Tuning a minibinder against an Fe-S metabolism associated domain-containing protein

The target is an Fe-S metabolism associated domain-containing protein from Chlorophyta.

Target sequence: MARYKQLLFYAAKLPAMPAEQHQAENKVEGCVSQVWVVPELRDDGKIYWTADSDSQLTKGLAALLVLGLSGCSPAEILSLQPGFIEMLGLKQSLTPSRNNGFLNMFLKMQKLTLGLASSASGSN

Starting binder: MSKREKFEEAAEKMLEYAKELGMINDKQKKVFEIYMEIIIEEYEEDEEYYEKVMESMEEMIEELEEKLEELQ

Predicted structure:
């Protein structure tokens, strides 16, 4: 119980996500819980994230990634090595349900970042 | 030192090296410290898990030290 206190604290910091933002294109695959991550590429060239989940613990993990990746350029987000993030989680996660969520959210955020960077260079 | 303290020391060293290499920024280092505190709190009484995580962190620390030496 005490070990989840930090996750619940961070989950509470995320603003409520409007239901219309629960789109399939923003849903993280491979998670037991439902998780959405939504990016906004702003005029400063940086991406600002929000997230939601039907699990408070998963929402707390998403909130950590929101905190760590918001205010970053696409290049900064894409330069984070998935193997480094995987090491933080997967080697401790012979219990897949906990670890797959963090890695899968990160990978989804990189995928969305790549899409935004490609569209920005082609459209704007 | 306790298992928790050893883990925290290794995690801090690994994350500081990653920051020095420019792999993560300062805010990300703090976020990953929080994440690592959460996972050790959940598993610190599981000796098999603790040993695997410590071994993995030590291997990563060695890799990061090699990369830092290459920047010489």
């Amino acid at each position: 119980m005490a070990r989840y206190k930090q996750l619940l604290f961070y989950a509470a910091k995320l603003p409520a996500m409007p239901a219309e933002q629960h789109q399939a294109e923003n849903k993280v695959e491979g998670c037991v819980s439902q998780v959405w991550v939504v990016p906004e590429l702003r005029d400063d060239g940086k991406i600002y994230w929000t997230a939601d989940s039907d699990s408070q613990l998963t929402k707390g993990l998403a909130a950590l990634l929101v905190l760590g990746l918001s205010g970053c350029s696409p290049a900064e987000i894409l330069s984070l090595q998935p193997g480094f993030i995987e090491m933080l989680g997967l080697k401790q996660s012979l219990t897949p349900s906990r670890n797959n969520g963090f890695l899968n959210m990160f990978l989804k955020m990189q995928k969305l970042t790549l899409g935004l960077a490609s569209s920005a260079s082609g459209s704007n | 030192m306790s298992k928790r303290e050893k883990f925290e020391e290794a995690a801090e060293k690994m994350l500081e090296y990653a920051k020095e290499l420019g792999m993560i920024n300062d805010k990300q280092k703090k976020v990953f410290e929080i994440y690592m505190e959460i996972i050790i709190e959940e598993y610190e009484e599981d000796e098999e898990y603790y040993e695997k995580v410590m071994e993995s962190m030590e291997e990563m620390i060695e890799e990061l030290e090699e990369k830092l030496e290459e920047l010489q």

All structures and binding effects described here are computed predictions rather than measurements.

1. The first variant changes binder Ile34 to Asp and Ser56 to Trp. Ile34 rests on target Tyr10 and Leu64, while Ser56 grazes target Met87 and Lys91. The predicted effect is negative. Trp56 meets Met87, and Asp34 hydrogen-bonds to Tyr10 but leaves Leu64, where a charge probably suits less well than a hydrocarbon. The starting binder remains the parent sequence.

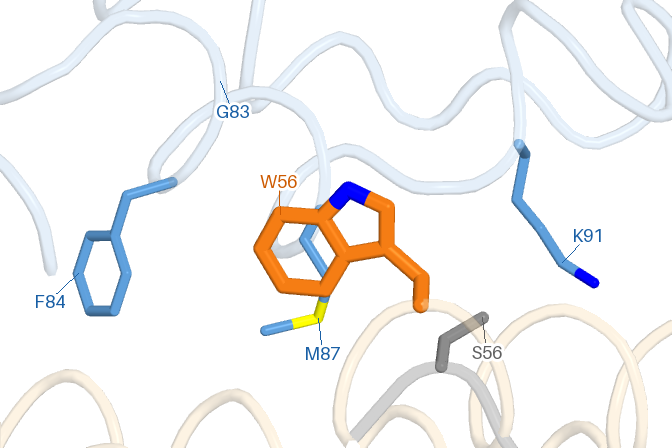
Ser56 to Trp near target Phe84, Met87 and Lys91, with the old side chain gray, the new one orange and target residues blue. Each close-up shows one of several predicted models, with close polar atoms joined by dashes; a bond that most other predictions lack is treated as absent in the text.

2. Next come Lys27 to Tyr and Ile39 to Leu, both in binder helix 2. Lys27 contacts target Leu67 and hydrogen-bonds to the Ser70 backbone; Ile39 skims target Leu88. The pair is expected to reduce affinity sharply. Leu39 reaches target Lys91, but Tyr27 loses the hydrogen bond and most of the packing, which may loosen that end of the helix.

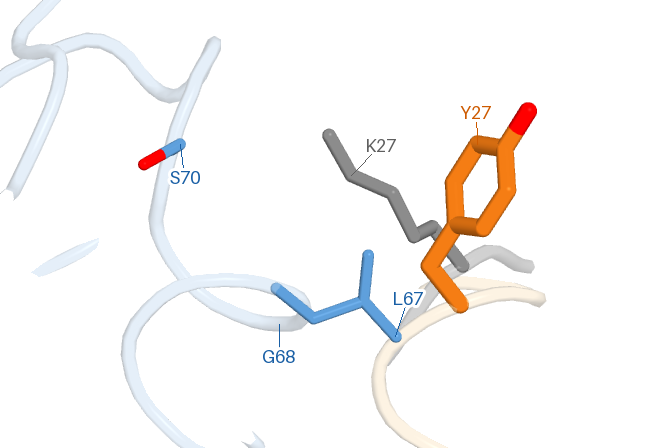
Lys27 to Tyr beside target Leu67, Gly68 and Ser70.

3. This variant swaps Ile39 to Val and Ile40 to Phe. Ile39 only brushes target Leu88, and Ile40 has no stable target contact. The predicted effect is positive, and both swaps enter the parent sequence. Val39 settles against target Gly89 and Leu90, and binder Val53 also reaches Leu90. Phe40 stays off the interface. The binder may sit better here, though neither swap can take sole credit.

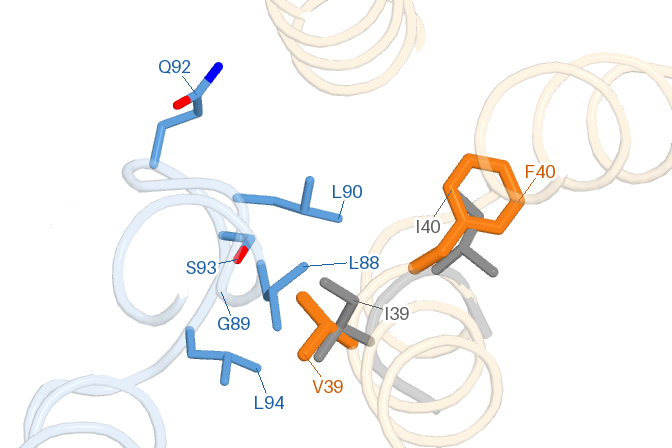
Ile39 to Val and Ile40 to Phe near target Leu88, Gly89 and Leu90.

4. Lys27 to His, at a contact with target Leu67, is paired with Phe40 to Val, outside the interface. Predicted affinity falls steeply. His27 keeps Leu67 and hydrogen-bonds to its backbone, so local contacts do not explain the drop. Farther away, binder Glu41 loses its bond to the target Arg3 backbone, which may contribute.

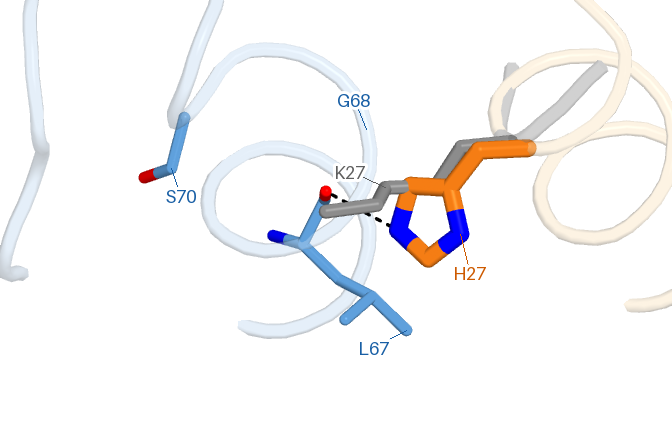
Lys27 to His beside target Leu67, Gly68 and Ser70.

5. The swaps are Phe7 to Met in helix 1 and Ile24 to Gly in the following loop. Phe7 leans on target Leu90; Ile24 lightly touches target Leu80 and Phe84. The predicted effect is strongly negative. Neither replacement holds a target contact, and the binder shifts. A lost ring and a more flexible loop plausibly weaken its support.

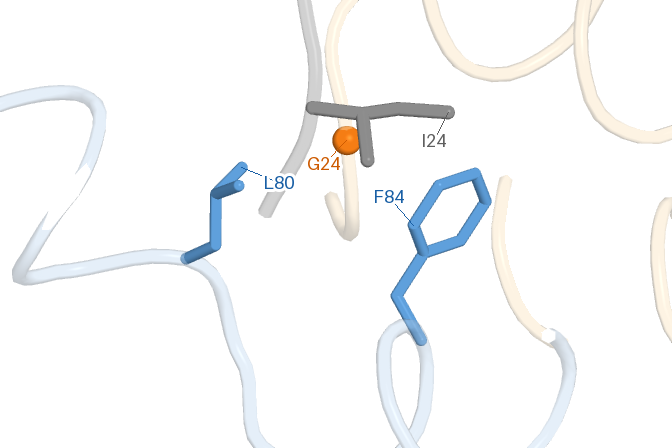
Ile24 to Gly near target Leu80 and Phe84.

6. Ala18 to Lys accompanies Phe32 to Tyr. Ala18 touches target Phe84, and Phe32 nestles among target Ile85, Leu88 and Phe102. Together they are expected to reduce affinity greatly. Lys18 finds no partner, while Tyr32 keeps Ile85 but trades Leu88 and Phe102 for Phe84. This hydrophobic patch may tolerate an added charge or hydroxyl poorly.

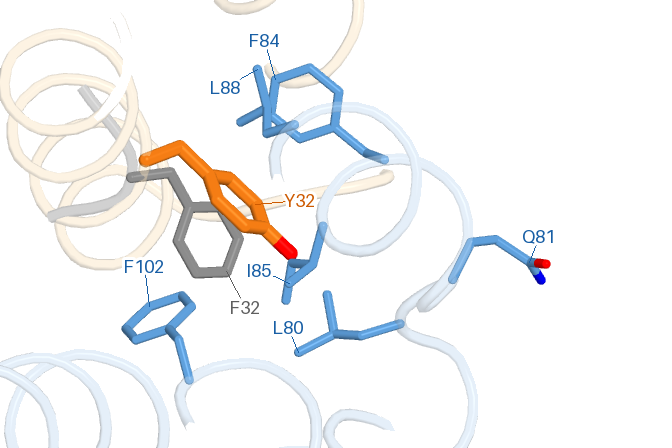
Phe32 to Tyr among target Phe84, Ile85, Leu88 and Phe102.

7. Ala18 to Met, beside target Phe84, comes with Lys30 to Pro, at a site lacking stable target contact. A large loss of affinity is predicted. Met18 retains Phe84, but binder Lys27 and Val39 lose target Leu67 and Gly89, respectively. Proline cannot donate a backbone hydrogen bond and may distort helix 2, although the bulkier Met18 could also matter.

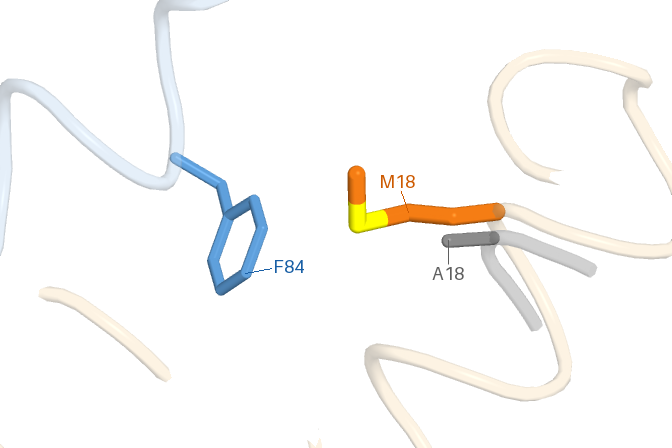
Ala18 to Met beside target Phe84.

8. This variant combines Met23 to Ile, Asn25 to Met, Tyr35 to Arg and Tyr43 to Thr. On the target, Met23 touches Phe84, Asn25 grazes Cys72, Tyr43 grazes Thr95, and Tyr35 lies against Leu61, Leu88, Gly89 and Phe102. The predicted effect is strongly negative. Arg35 hydrogen-bonds to target Ser93 and the Leu88 backbone but gives up Leu61 and Phe102. New loop contacts from Ile23 and Met25 apparently cannot compensate.

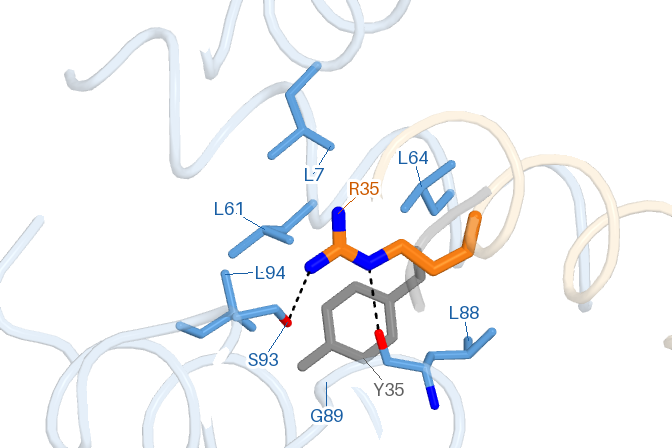
Tyr35 to Arg near target Leu61, Leu88 and Ser93.

9. The swaps are Met23 to Phe, Tyr35 to Asn and Tyr43 to Met, at sites touching target Phe84, the Leu61 and Phe102 patch and, faintly, Thr95. Modelled affinity drops markedly. Phe23 loses Phe84, and Met43 has no partner. Asn35 hydrogen-bonds to target Gln92 and the Leu88 backbone, again suggesting that polar bonds substitute poorly for tyrosine's broad ring.

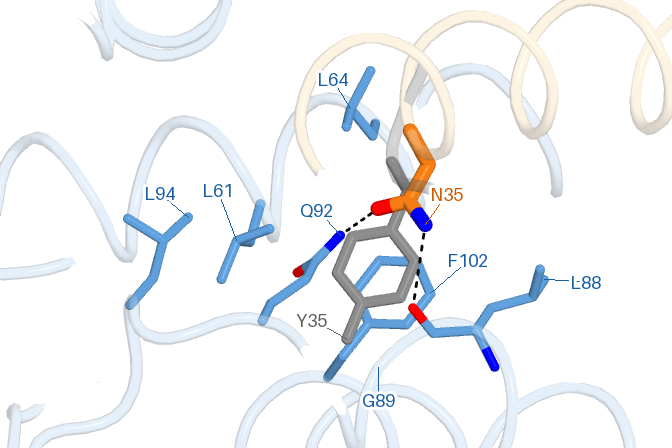
Tyr35 to Asn near target Leu61, Leu88, Gln92 and Phe102.

10. Leu15 to Phe, Tyr35 to Asp and Val39 to Phe arrive together. On the target, Leu15 touches Phe84, Tyr35 covers the patch around Phe102, and Val39 meets Gly89 and Leu90. The predicted effect is severely negative. No reliable binding arrangement emerges, so a buried charge at 35 and crowding from the new rings are only possible explanations.

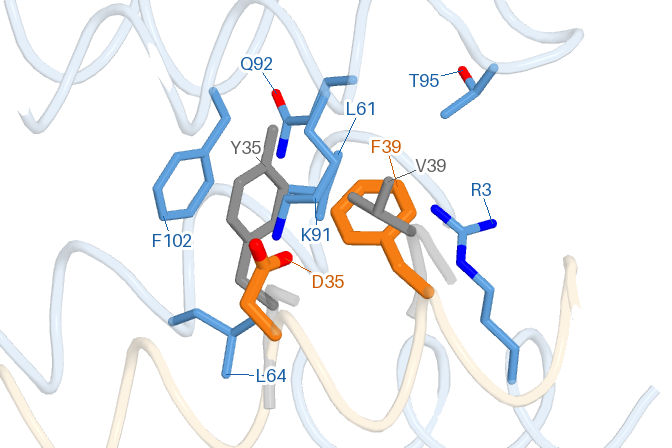
Tyr35 to Asp and Val39 to Phe with target Leu61, Gln92 and Phe102.

11. This variant changes Met14 to Ile, Gln28 to Tyr, Glu42 to Asp and Val53 to Met. Their target partners are, respectively, Met87, the Gly68 backbone (a hydrogen bond), Arg98 (a salt bridge) and Leu90. The set is expected to reduce affinity substantially. All those contacts vanish as the binder shifts, with Tyr28 now against target Leu69, Leu80 and Phe106. Accommodating that ring may displace the helix.

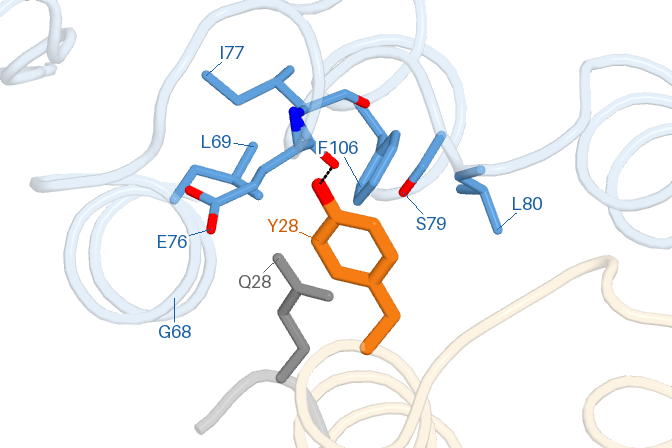
Gln28 to Tyr near target Gly68, Leu69, Leu80 and Phe106.

12. Val31 to Ala joins Val53 to Ser, Ser56 to Met and Met57 to Val, the latter three in helix 3. Val31 touches target Leu64 and Leu67, Val53 touches target Leu90, and the others lack stable target contacts. The variant is expected to enhance affinity and becomes the parent sequence. Ala31 and Ser53 keep their partners, Met56 reaches Leu90, and Val57 brushes it. Smaller side chains may allow a closer fit, but no swap is isolated.

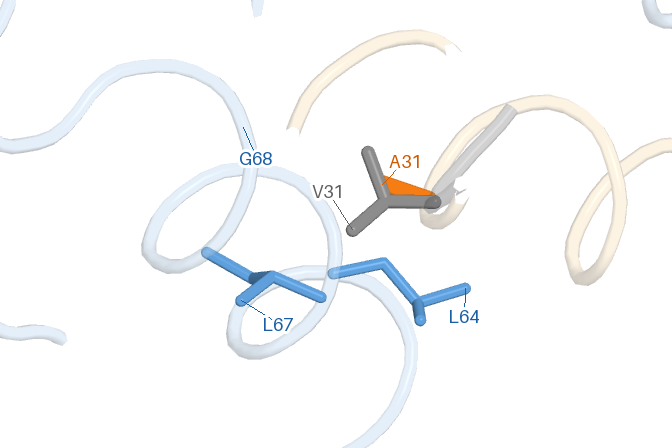
Val31 to Ala beside target Leu64, Leu67 and Gly68.

13. The swaps are Glu37 to Leu, Ile38 to Val and Tyr49 to Phe. Glu37 forms a salt bridge with target Arg3, Ile38 touches target Arg3 and Leu7, and Tyr49 rests on target Leu90 and Lys91. The predicted effect is positive, and all three are carried forward. The packing survives without the salt bridge, while binder Lys30 hydrogen-bonds to target Tyr10 and binder Lys52 meets Lys91. Nonpolar contact along Arg3's side chain may be enough here.

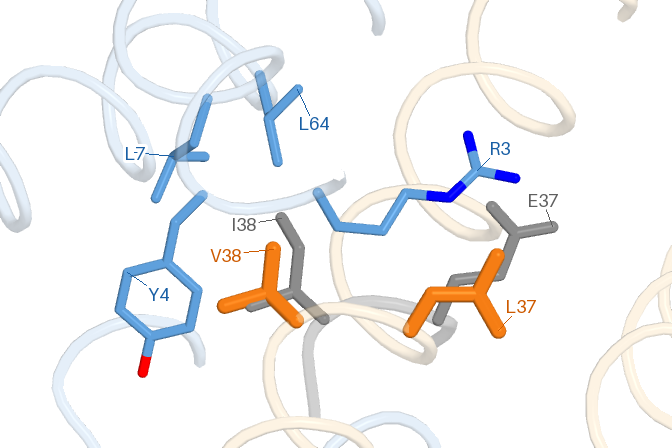
Ile38 to Val and Glu37 to Leu near target Arg3, Tyr4 and Leu7.

14. Phe7 to Met is combined with Phe32 to Lys and Glu42 to Val. Phe7 touches target Leu90, Phe32 sits among target Ile85, Leu88 and Phe102, and Glu42 now lacks a stable partner. Predicted affinity falls heavily, and the binder cannot be placed reliably. Putting lysine's charge into a hydrophobic cluster is a plausible cause, though the other swaps may contribute.

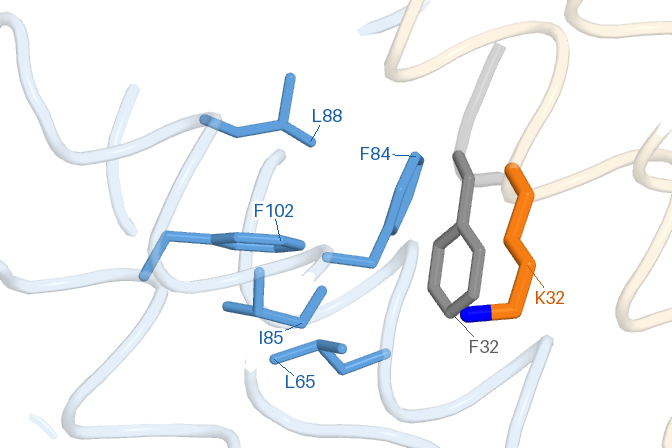
Phe32 to Lys with target Ile85, Leu88 and Phe102.

15. Val39 to Ile, Phe40 to Ile and Met56 to Ser restore starting residues. On the target, Val39 touches Gly89, Leu90 and Gln92, Phe40 skims Leu90, and Met56 spans Met87, Leu90 and Lys91. The predicted effect is roughly neutral, so the parent sequence stands. Both isoleucines preserve the contacts, while Ser56 makes only faint ones. New packing on target Phe84 by binder Ala18 and Met60 may compensate. Residues acquired in a favorable variant need not be essential.

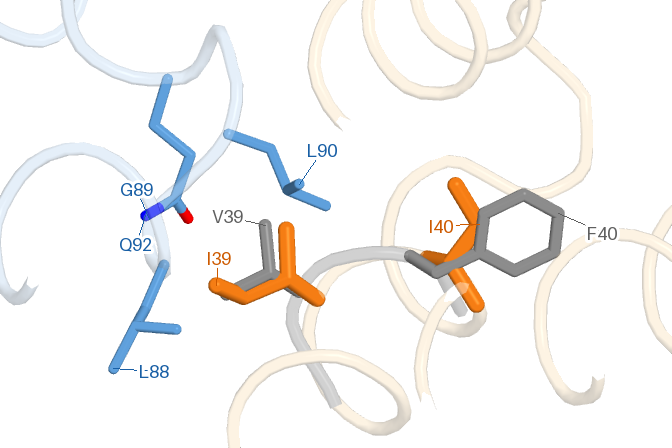
Val39 to Ile and Phe40 to Ile near target Gly89, Leu90 and Gln92.

16. Lys27 to Arg, at target Leu67, is paired with Ile34 to Val, at target Gln6, Tyr10 and Leu64. Expected affinity is about unchanged, and neither swap is kept. Arg27 hydrogen-bonds to the backbones of target Leu67 and Ser70, while binder Val34 and Lys30 both lose Tyr10. The gains and losses may cancel.

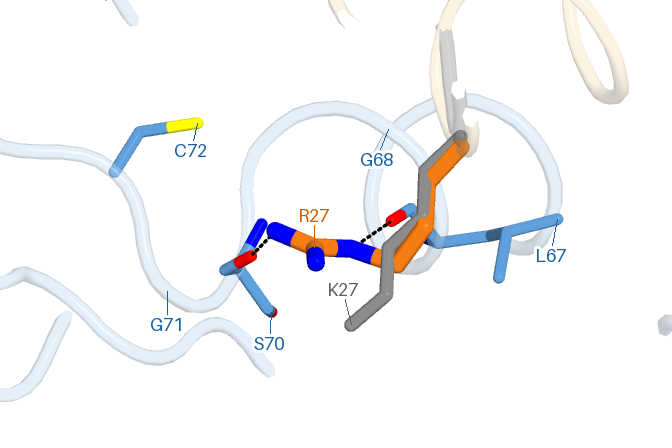
Lys27 to Arg beside target Leu67, Gly68 and Ser70.

The best design is variant 13, which includes the swaps of variants 3 and 12. It is predicted to bind far better than the start, with a confidently modelled interface.

Final binder: MSKREKFEEAAEKMLEYAKELGMINDKQKKAFEIYMLVVFEEYEEDEEFYEKSMEMVEEMIEELEEKLEELQ

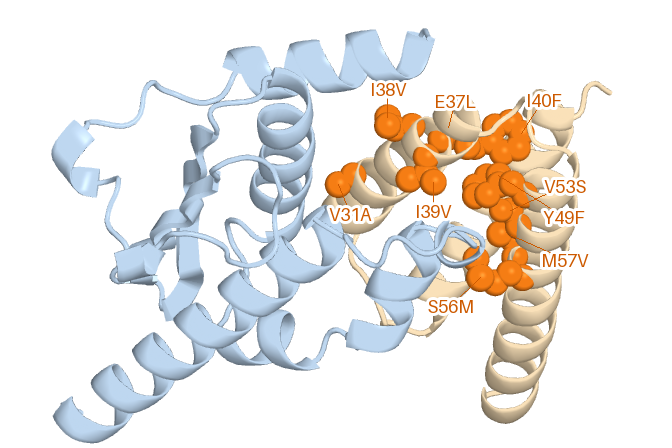
The final complex, with the target pale blue, the binder pale orange and side chains that differ from the start as orange spheres.

The predictions favor a largely hydrophobic face on binder helix 2, centered on the aromatic rings of Phe32 and Tyr35, which together cover target Leu61, Ile85, Leu88 and Phe102. Around them, they favor modest nonpolar side chains: Ala31 and Ile34 at target Leu64, Leu37 and Val38 at target Arg3, and Val or Ile at 39 beside target Gly89. Near the start of the helix, Gln28 and Lys or Arg at 27 suit the target backbone from Leu67 to Ser70.

On the flanks, the favored design places binder Met14 and Met23 on target Phe84, and binder Phe7 and Phe49 on target Leu90. The predictions disfavor added charge or polarity at binder positions 32, 34 and 35, rings at 27 or 28, proline within helix 2 and glycine at 24. Because every variant combines swaps, each of these preferences remains an inference.